User: The target is the beta-L-arabinobiosidase HypBA2 of Bifidobacterium longum subsp. longum, possibly a single domain of it: TNVDSASKSTTNVAKDADVTGTTYAEKDTNYPAKNAVDGKTVMESFWGTKGSENKTDTLNIKFKDGKQKIDDIRLYFYQSSSSQTISGYAEPANYKLEYQKDDGTWAPIADQVRTPNYAGANYNRIQFTPVETTTIRVTFTPQAGMAVGVKEIEAYNT

The starting antibody Fv is: VH: QVQLVQSGAEVKKPGASVKVSCKAFGYTFTTYNLHWVRQAPGQGLEWVGQINPYRGFTIYAQKFQGRVTMTRDTSISTAYMELSRLRSDDTAVYYCARDRSGWEPYYFDYWGQGTMVTVSS VL: DIQMTQSPSSVSASVGDRVTIACRASQSISDYLNWYQQRPGKAPQLLIYNASKLQSGVPSRFSGSGSGTDFTLTINSLQPEDFATYYCQQDYDYDWTFGGGTKLEIK

Modelled complex:
């Protein structure tokens, strides 16, 4: 009961997770997948897809403490501006959230309530019917001509 | 209640263009993606493309790339599909359909009544 | 493109029968499979999403199963209003593709 009450409001179970991406755009920007789970939402700490030849790109996030109950994901995008040295990034046109079942297969996260109800330029909160899983993944469809930068993805049990 | 109302039937010659409209009622137009799906007489369903009405982003099926343009006018809650360089095999009923903002689940929960487009010489 | 193959293309059945319709994807699509019903002269209507979840207002005689590449729509105790064409559709990756349809006809 103590975990349900205290840790639900304060514990980001995705922090320092074992993270892989379907692309590393390190050649252009050196923004590896681990930047999406380092607990920082500042501009220069993001995973970037610039230079990817993929139609969509995916972050795979394996929680460091194994199986977790989650019902709340927070997703922070990087977007380029004229005052920044890092160009070519905007929020995705779309993103897809999945969890890994015990048998290793993937299922959609059901019953999502997204705030905002589209990919917000920075902050996105996604609440859903709780799942128990070791791993989540997020697949991003970029806007035409742009790359996706993910500053942080967080997961909570609220 | 959610309703999608489409413009009326069109008859066109090969080489012409057609623009079909889809007016949304009963929900906030900009919070849900709209799709266009067609069905040739006696045939199955074929996805043509989609538009995010808030930002105007479009994704077109590969078959239609270069011939289709999807737009919207948020002030009147209306989406449009324009198909150019028409040929006889574009004869079909064209449906607009709403999905849940392009996130899980991505299904078409409300459909317009359909617009018959006939392409003949 | 992910190709969706439905079988059979048509089936003839009587009121009260159990009917099973198959849908196969050309690659794994997890649970990203939806089923639609289209009555003659009408727009399609969503029956099932996420492979097995019933849309609000859909009778419990409809059920969906499967994951990965092989999916099934089952109609238990067929009713007169169920004579229609049924389509599967994947929402794993765009282009969002449909199966070729299965026409359910009265025997």
């Amino acid at each position: 009961t103590n975990v349900d009450s205290a840790s639900k409001s304060t514990t980001n179970v995705a922090k320092d997770a074992d993270v892989t991406g379907t692309t590393y755009a390190e050649k252009d920007t050196n923004y590896p997948a681990k930047n999406a789970v380092d607990g920082k939402t500042v501009m220069e700490s993001f995973w970037g897809t610039k230079g990817s030849e993929n139609k969509t790109d995916t972050l795979n996030i394996k929680f460091k403490d194994g199986k977790q109950k989650i019902d709340d994901i927070r997703l922070y995008f990087y977007q380029s501006s004229s005052s920044q040295t890092i160009s070519g990034y905007a929020e995705p046109a779309n993103y897809k959230l999945e969890y890994q079942k015990d048998d290793g297969t993937w299922a959609p996260i059901a019953d999502q309530v997204r705030t905002p109800n589209y990919a917000g330029a920075n902050y996105n909160r996604i609440q859903f019917t709780p799942v128990e899983t070791t791993t989540i993944r997020v697949t991003f469809t970029p806007q035409a001509g742009m790359a996706v930068g993910v500053k942080e993805i967080e997961a909570y049990n609220t | 209640q959610v309703q999608l109302v489409q413009s009326g039937a069109e008859v066109k010659k090969p080489g012409a263009s057609v623009k079909v409209s889809c007016k949304a009622f009963g929900y906030t137009f900009t919070t849900y993606n709209l799709h266009w799906v067609r069905q040739a007489p006696g045939q199955g369903l074929e996805w043509v493309g989609q538009i995010n009405p808030y930002r105007g982003f479009t994704i077109y099926a590969q078959k239609f790339q270069g011939r289709v343009t999807m737009t919207r006018d948020t002030s009147i809650s209306t989406a449009y599909m324009e198909l150019s360089r028409l040929r006889s095999d574009d004869t079909a009923v064209y449906y607009c359909a709403r999905d849940r903002s392009g996130w899980e689940p991505y299904y078409f929960d409300y459909w317009g009544q359909g617009t018959m487009v006939t392409v003949s010489s | 493109d992910i190709q969706m193959t439905q079988s059979p293309s048509s089936v003839s059945a009587s009121v009260g029968d159990r009917v099973t319709i198959a849908c196969r994807a050309s690659q794994s699509i997890s649970d990203y499979l939806n089923w639609y019903q289209q009555r003659p002269g009408k727009a399609p209507q969503l029956l099932i999403y996420n492979a097995s979840k019933l849309q609000s207002g859909v009778p419990s005689r409809f059920s969906g199963s499967g994951s990965g590449t092989d999916f099934t729509l089952t109609i238990n105790s067929l009713q007169p209003e169920d004579f229609a064409t049924y389509y599967c559709q994947q929402d794993y990756d765009y282009d969002w593709t449909f199966g070729g349809g299965t026409k359910l006809e009265i025997k």

Where do they meet?

Model: Every structure and outcome here is a computed prediction, not a measurement. Numbering runs sequentially along each chain. The heavy-chain loops cover target Glu91, Ala93, Gln143 and the stretch from Gln112 to Tyr118. The light-chain loops rest on target strand residues, including Lys96 and Glu98, and on loop residues Lys55 and Pro108. Each candidate is built on and compared with the best design so far, the reference.

User: Does heavy-chain p.Gln50Phe with p.Tyr54Val represent an improvement in binding?

Model: No; predicted binding is neither better nor worse. In the reference, heavy-chain Gln50 has no steady contact, while Tyr54 lies against target Tyr118. Valine removes that aromatic pairing, but this candidate cannot be placed reliably, so its contacts are unknown.

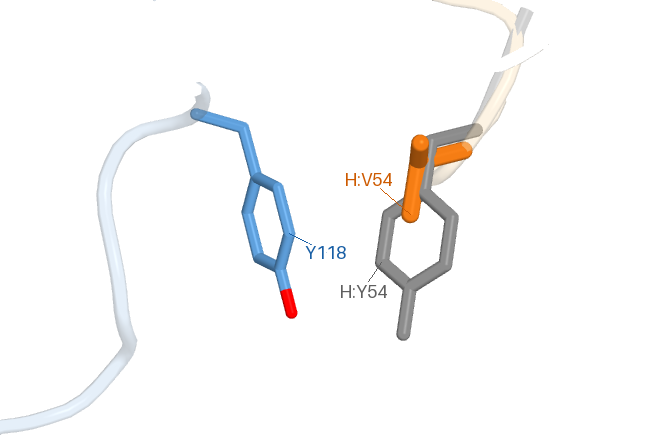
Heavy-chain p.Tyr54Val beside target Tyr118, with the old side chain gray, the new one orange and target residues blue. In every panel, a dashed line is a polar contact in that particular model; the description keeps to bonds found in a majority of the models.

User: Judge heavy-chain p.Gln50Phe with p.Phe57His: does binding drop?

Model: No, it is predicted to hold steady. Heavy-chain position 50 stays unengaged. Heavy-chain Phe57 covers target Ala93 and Gln143, whereas the smaller histidine only grazes Gln143. The antibody shifts, losing its salt bridge to target Glu91 but gaining hydrogen bonds to Asn117 and Gln112, which may compensate.

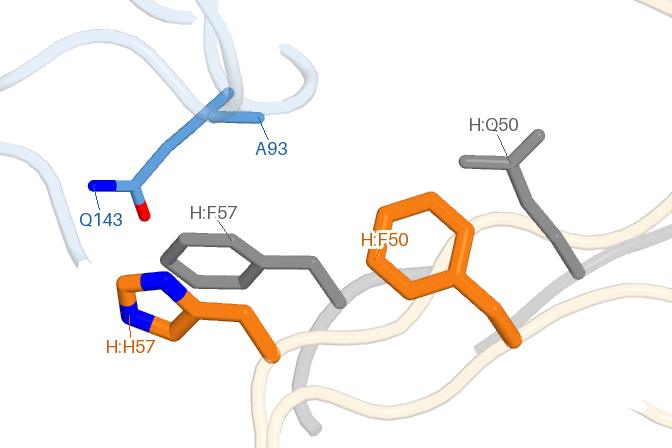
Heavy-chain p.Phe57His and p.Gln50Phe with target Ala93 and Gln143.

User: Does heavy-chain p.Glu104His with light-chain p.Asn50Tyr tend to improve or spoil binding?

Model: It tends to improve predicted binding, and becomes the reference. Heavy-chain Glu104 only brushes target Pro108 and Arg114, while histidine settles against Lys96. Light-chain position 50, previously idle, now lays a ring on target Pro108 and Ala110, a nonpolar patch that plausibly suits it. Either mutation could be responsible.

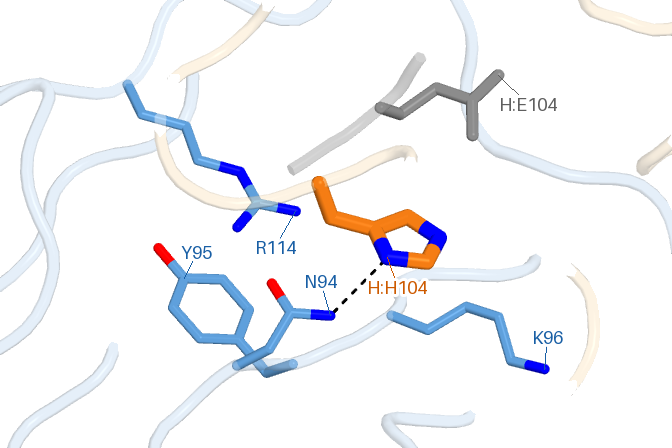
Heavy-chain p.Glu104His near target Lys96 and Arg114, with the old binder overlaid on the new pose.

User: Suppose heavy-chain p.Tyr106Leu and light-chain p.Tyr32Thr are present. Is this a poorer binder?

Model: Yes, a poorer one, as modelled. Heavy-chain Tyr106 touches and hydrogen-bonds to target Asn94; leucine does neither. Light-chain Tyr32 spans target Lys96, Glu98 and Pro108, but the short threonine reaches only Pro108. The pose also moves, and light-chain hydrogen bonds to target Trp106 and Lys55 disappear.

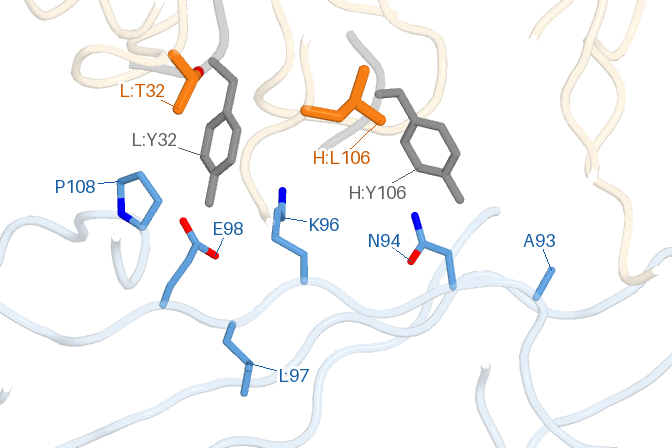
Light-chain p.Tyr32Thr and heavy-chain p.Tyr106Leu with target Asn94, Lys96, Glu98 and Pro108.

User: Do heavy-chain p.Asn33Trp and p.Ile59Leu with light-chain p.Tyr92Asp enhance binding?

Model: No, computed binding is essentially unaltered. Heavy-chain Trp33 gains contact with target Asn94, and heavy-chain position 59 trades target Ala93 for Thr141. Light-chain Asp92 keeps the backbone hydrogen bond to target Lys96 and adds a salt bridge. The shifted pose parts light-chain Tyr32 from that lysine and breaks the bond to target Trp106, perhaps cancelling the gains.

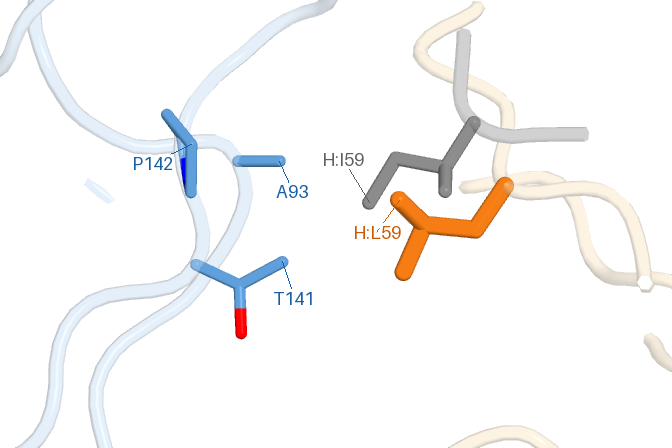
Heavy-chain p.Ile59Leu with target Ala93, Thr141 and Pro142.

User: Are heavy-chain p.Asn33Phe and p.His104Leu with light-chain p.Tyr94Trp an improvement?

Model: No, a large predicted regression. In the reference, heavy-chain Asn33 is unengaged and His104 meets target Lys96, while light-chain Tyr94 sits against target Lys55, Thr56 and Thr141. The replacements may disturb those sites, but no trustworthy pose emerges to show how.

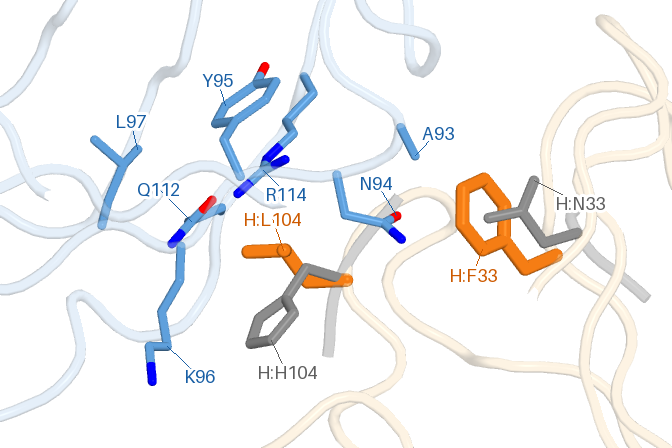
Heavy-chain p.His104Leu and p.Asn33Phe with target Ala93, Asn94 and Lys96.

User: Judge heavy-chain p.Asn33Tyr with light-chain p.Lys53Arg and p.Asp95Pro: does binding drop?

Model: No, predicted binding climbs slightly, making this the reference. Unlike asparagine, heavy-chain Tyr33 reaches target Ala93 and Tyr118, hydrogen-bonding to the Ala93 backbone. Light-chain Lys53 merely skims target Ala110, whereas arginine forms a salt bridge with Asp111. Light-chain position 95 stays marginal to target Lys55. The new contacts plausibly help, though no mutation is tested alone.

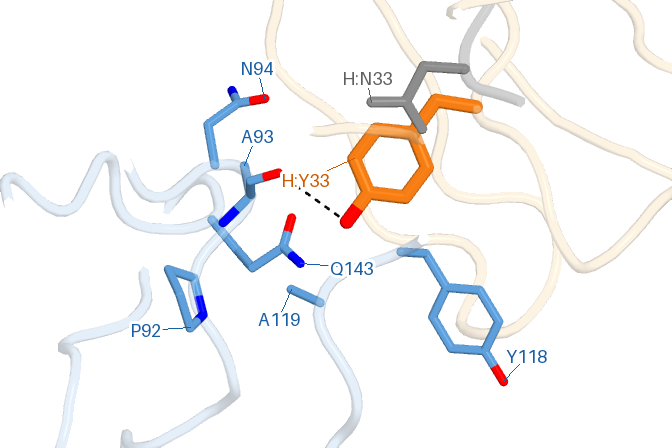
Heavy-chain p.Asn33Tyr with target Ala93, Asn94 and Tyr118.

User: Do heavy-chain p.Tyr32Gln, p.Phe57Glu and p.His104Trp tend to improve or spoil binding?

Model: They seem to do neither in the prediction. The larger heavy-chain Trp104 spreads beyond target Lys96 onto Asn94 and Tyr95. However, heavy-chain Gln32 loses tyrosine's hydrogen bond to target Asn117, and heavy-chain Glu57 hardly reaches target Gln143. The pose shifts and heavy-chain Tyr33 leaves target Ala93, so gains and losses may balance.

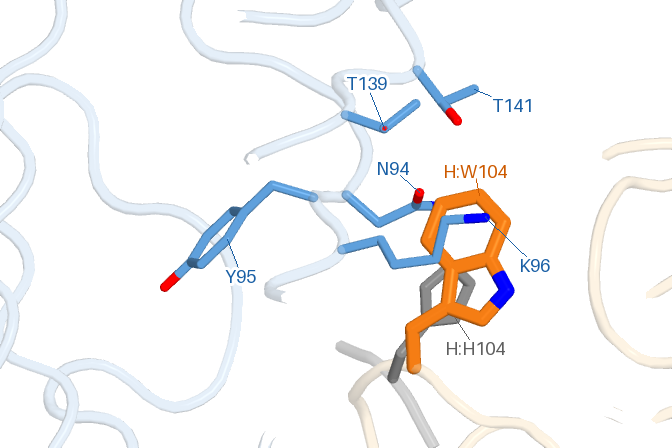
Heavy-chain p.His104Trp with target Asn94, Tyr95 and Lys96.

User: Suppose heavy-chain p.Tyr54Val and p.Trp103Leu accompany light-chain p.Tyr94Ser. Is the binder poorer?

Model: Yes, it is expected to be poorer. Heavy-chain Trp103 lies on target Gln112, Arg114 and Asn117; leucine instead meets Ala93 through Tyr95, Tyr118 and Ala119, with a backbone bond to Asn117. Heavy-chain Val54 engages target Tyr118 more than tyrosine does. Light-chain Ser94 keeps its backbone bond to target Lys55 but loses the ring's contact with Lys55 and Thr141. Lost aromatic surface may outweigh the new contacts.

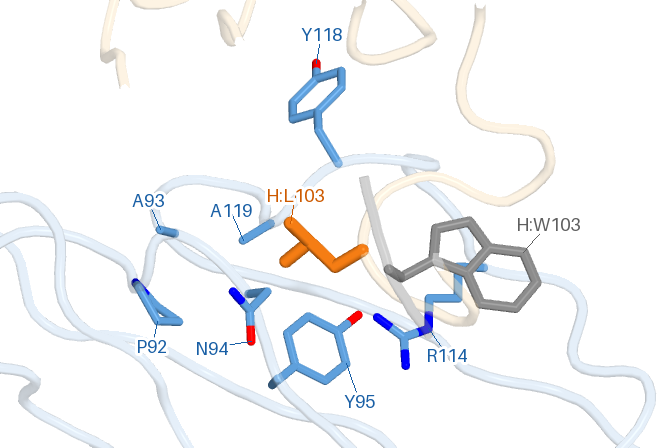
Heavy-chain p.Trp103Leu with target Ala93, Asn94, Tyr95, Arg114 and Tyr118.

User: Do heavy-chain p.Gln50Asn and p.Phe57Glu with light-chain p.Arg53Ile enhance binding?

Model: No, they sharply reduce predicted binding. In the reference, heavy-chain Gln50 grazes target Ala93, and heavy-chain Phe57 rests on target Ala90 and Gln143. Isoleucine cannot reproduce the salt bridge from light-chain Arg53 to target Asp111, a possible cause, but the pose is too uncertain to tell.

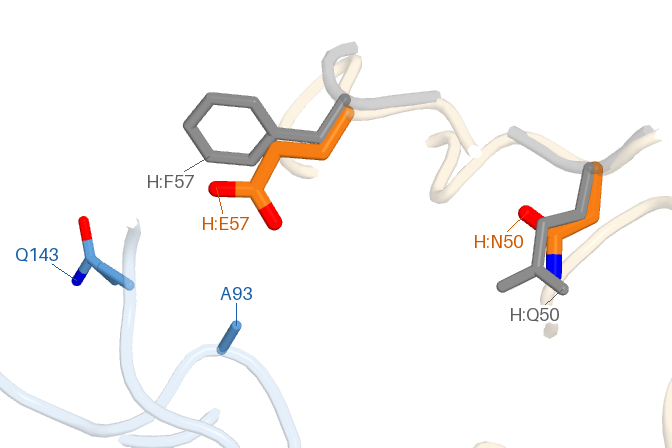
Heavy-chain p.Phe57Glu and p.Gln50Asn near target Ala93 and Gln143, with the old binder overlaid on the new pose.

User: Do heavy-chain p.Thr31Asp, p.Phe57Asp and p.Trp103Tyr represent an improvement?

Model: Yes, a predicted improvement, and the new reference. Heavy-chain Tyr103 keeps a ring on target Gln112 and adds Val113, giving up Arg114 and Asn117. Heavy-chain Asp57 retains target Gln143, while heavy-chain Asp31 leaves target Tyr118 and just brushes Asn117. Heavy-chain Arg55 gains a hydrogen bond to the target Ala119 backbone. These mixed changes do not clearly explain the gain.

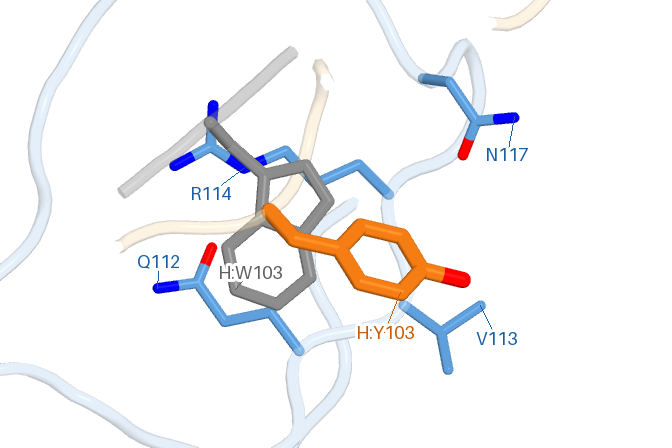
Heavy-chain p.Trp103Tyr near target Gln112, Val113, Arg114 and Asn117, with the old binder overlaid on the new pose.

User: Judge heavy-chain p.Arg55Asn, p.Ser101Asn and p.Gly102Tyr: does binding drop?

Model: Yes, computed binding drops steeply. Heavy-chain Arg55 pairs with target Glu91, a salt bridge that neutral asparagine cannot make. Heavy-chain Ser101 and Gly102 only skim the target around Asn117, though replacing glycine with tyrosine could crowd or strain their loop. Without a dependable pose, both explanations remain inferences.

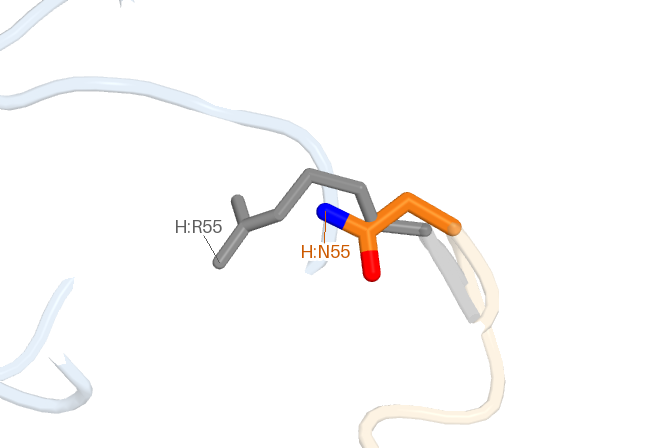
Heavy-chain p.Arg55Asn, with the old binder overlaid on the new pose and no target residue close enough to draw.

User: Do heavy-chain p.Asp31Asn and p.Tyr103His with light-chain p.Pro95Ser tend to improve or spoil binding?

Model: They are predicted to spoil it badly. Heavy-chain Asn31 gains a backbone hydrogen bond to target Asn117, and heavy-chain His103 bonds to target Gln112 but loses Val113. Light-chain Ser95 loses proline's faint contact with target Lys55, while light-chain Asp93 and Tyr94 lose their salt bridge and backbone bond to it. Proline may help hold that loop in shape, although its effect is not isolated.

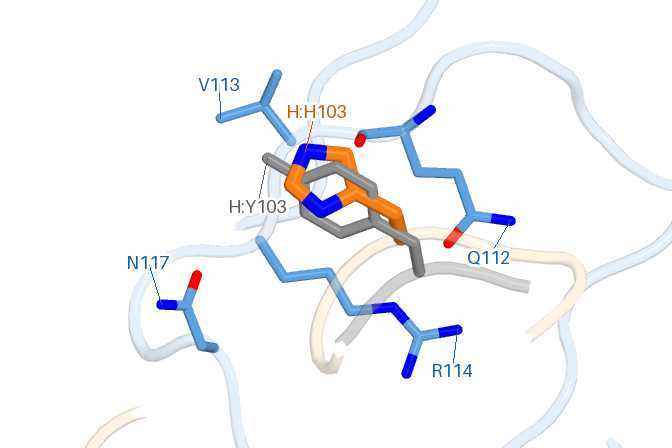
Heavy-chain p.Tyr103His with target Gln112, Val113, Arg114 and Asn117.

User: Suppose heavy-chain p.Tyr54Phe and p.Tyr106Thr are present. Does the binder become poorer?

Model: No, it is modelled as about as good as before, and the reference stands. Heavy-chain Phe54 still meets target Tyr118, suggesting the hydroxyl is dispensable. Heavy-chain Thr106 loses target Asn94, but heavy-chain His104 picks up that contact, possibly compensating.

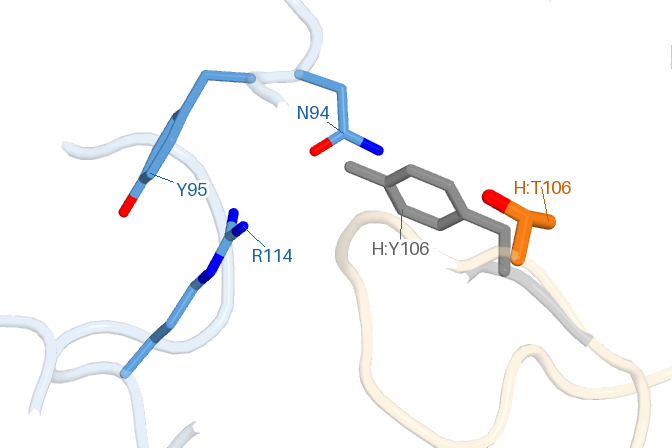
Heavy-chain p.Tyr106Thr with target Asn94, Tyr95 and Arg114.

User: Which design ranks best overall?

Model: The best is: VH: QVQLVQSGAEVKKPGASVKVSCKAFGYTFTDYYLHWVRQAPGQGLEWVGQINPYRGDTIYAQKFQGRVTMTRDTSISTAYMELSRLRSDDTAVYYCARDRSGYHPYYFDYWGQGTMVTVSS VL: DIQMTQSPSSVSASVGDRVTIACRASQSISDYLNWYQQRPGKAPQLLIYYASRLQSGVPSRFSGSGSGTDFTLTINSLQPEDFATYYCQQDYDYPWTFGGGTKLEIK

It carries heavy-chain p.Thr31Asp, p.Asn33Tyr, p.Phe57Asp, p.Trp103Tyr and p.Glu104His, plus light-chain p.Asn50Tyr, p.Lys53Arg and p.Asp95Pro. Its predicted binding is far better than the start's, with moderate confidence in the interface.

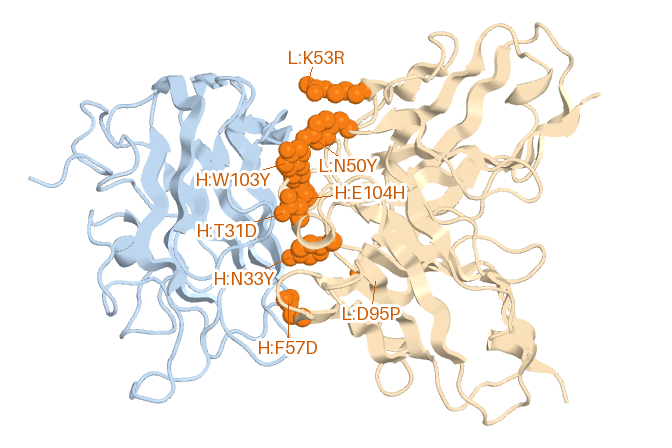
The whole final complex, target pale blue and binder pale orange, with side chains that differ from the start as orange spheres.

User: What does this target want from a binder?

Model: The predictions favor rings across the site, supported by complementary charges, though mutations in groups leave individual roles inferred. On the heavy-chain side, that means Tyr33 and Tyr54 or Phe54 at target Tyr118, Tyr103 at target Gln112 and Val113, and a ring at position 104 against target Lys96. Light-chain tyrosines 32, 50 and 94 cover target Glu98, Pro108, Ala110 and Lys55. The favored charge pairs join heavy-chain Arg55 to target Glu91, light-chain Arg53 to target Asp111, and light-chain Asp93, perhaps braced by Pro95, to target Lys55.

Heavy-chain positions 54, 57 and 106 tolerate some substitution. The predictions disfavor combinations that replace either arginine or that proline, put leucine at heavy-chain 103 or 104, or shrink light-chain Tyr32 or Tyr94.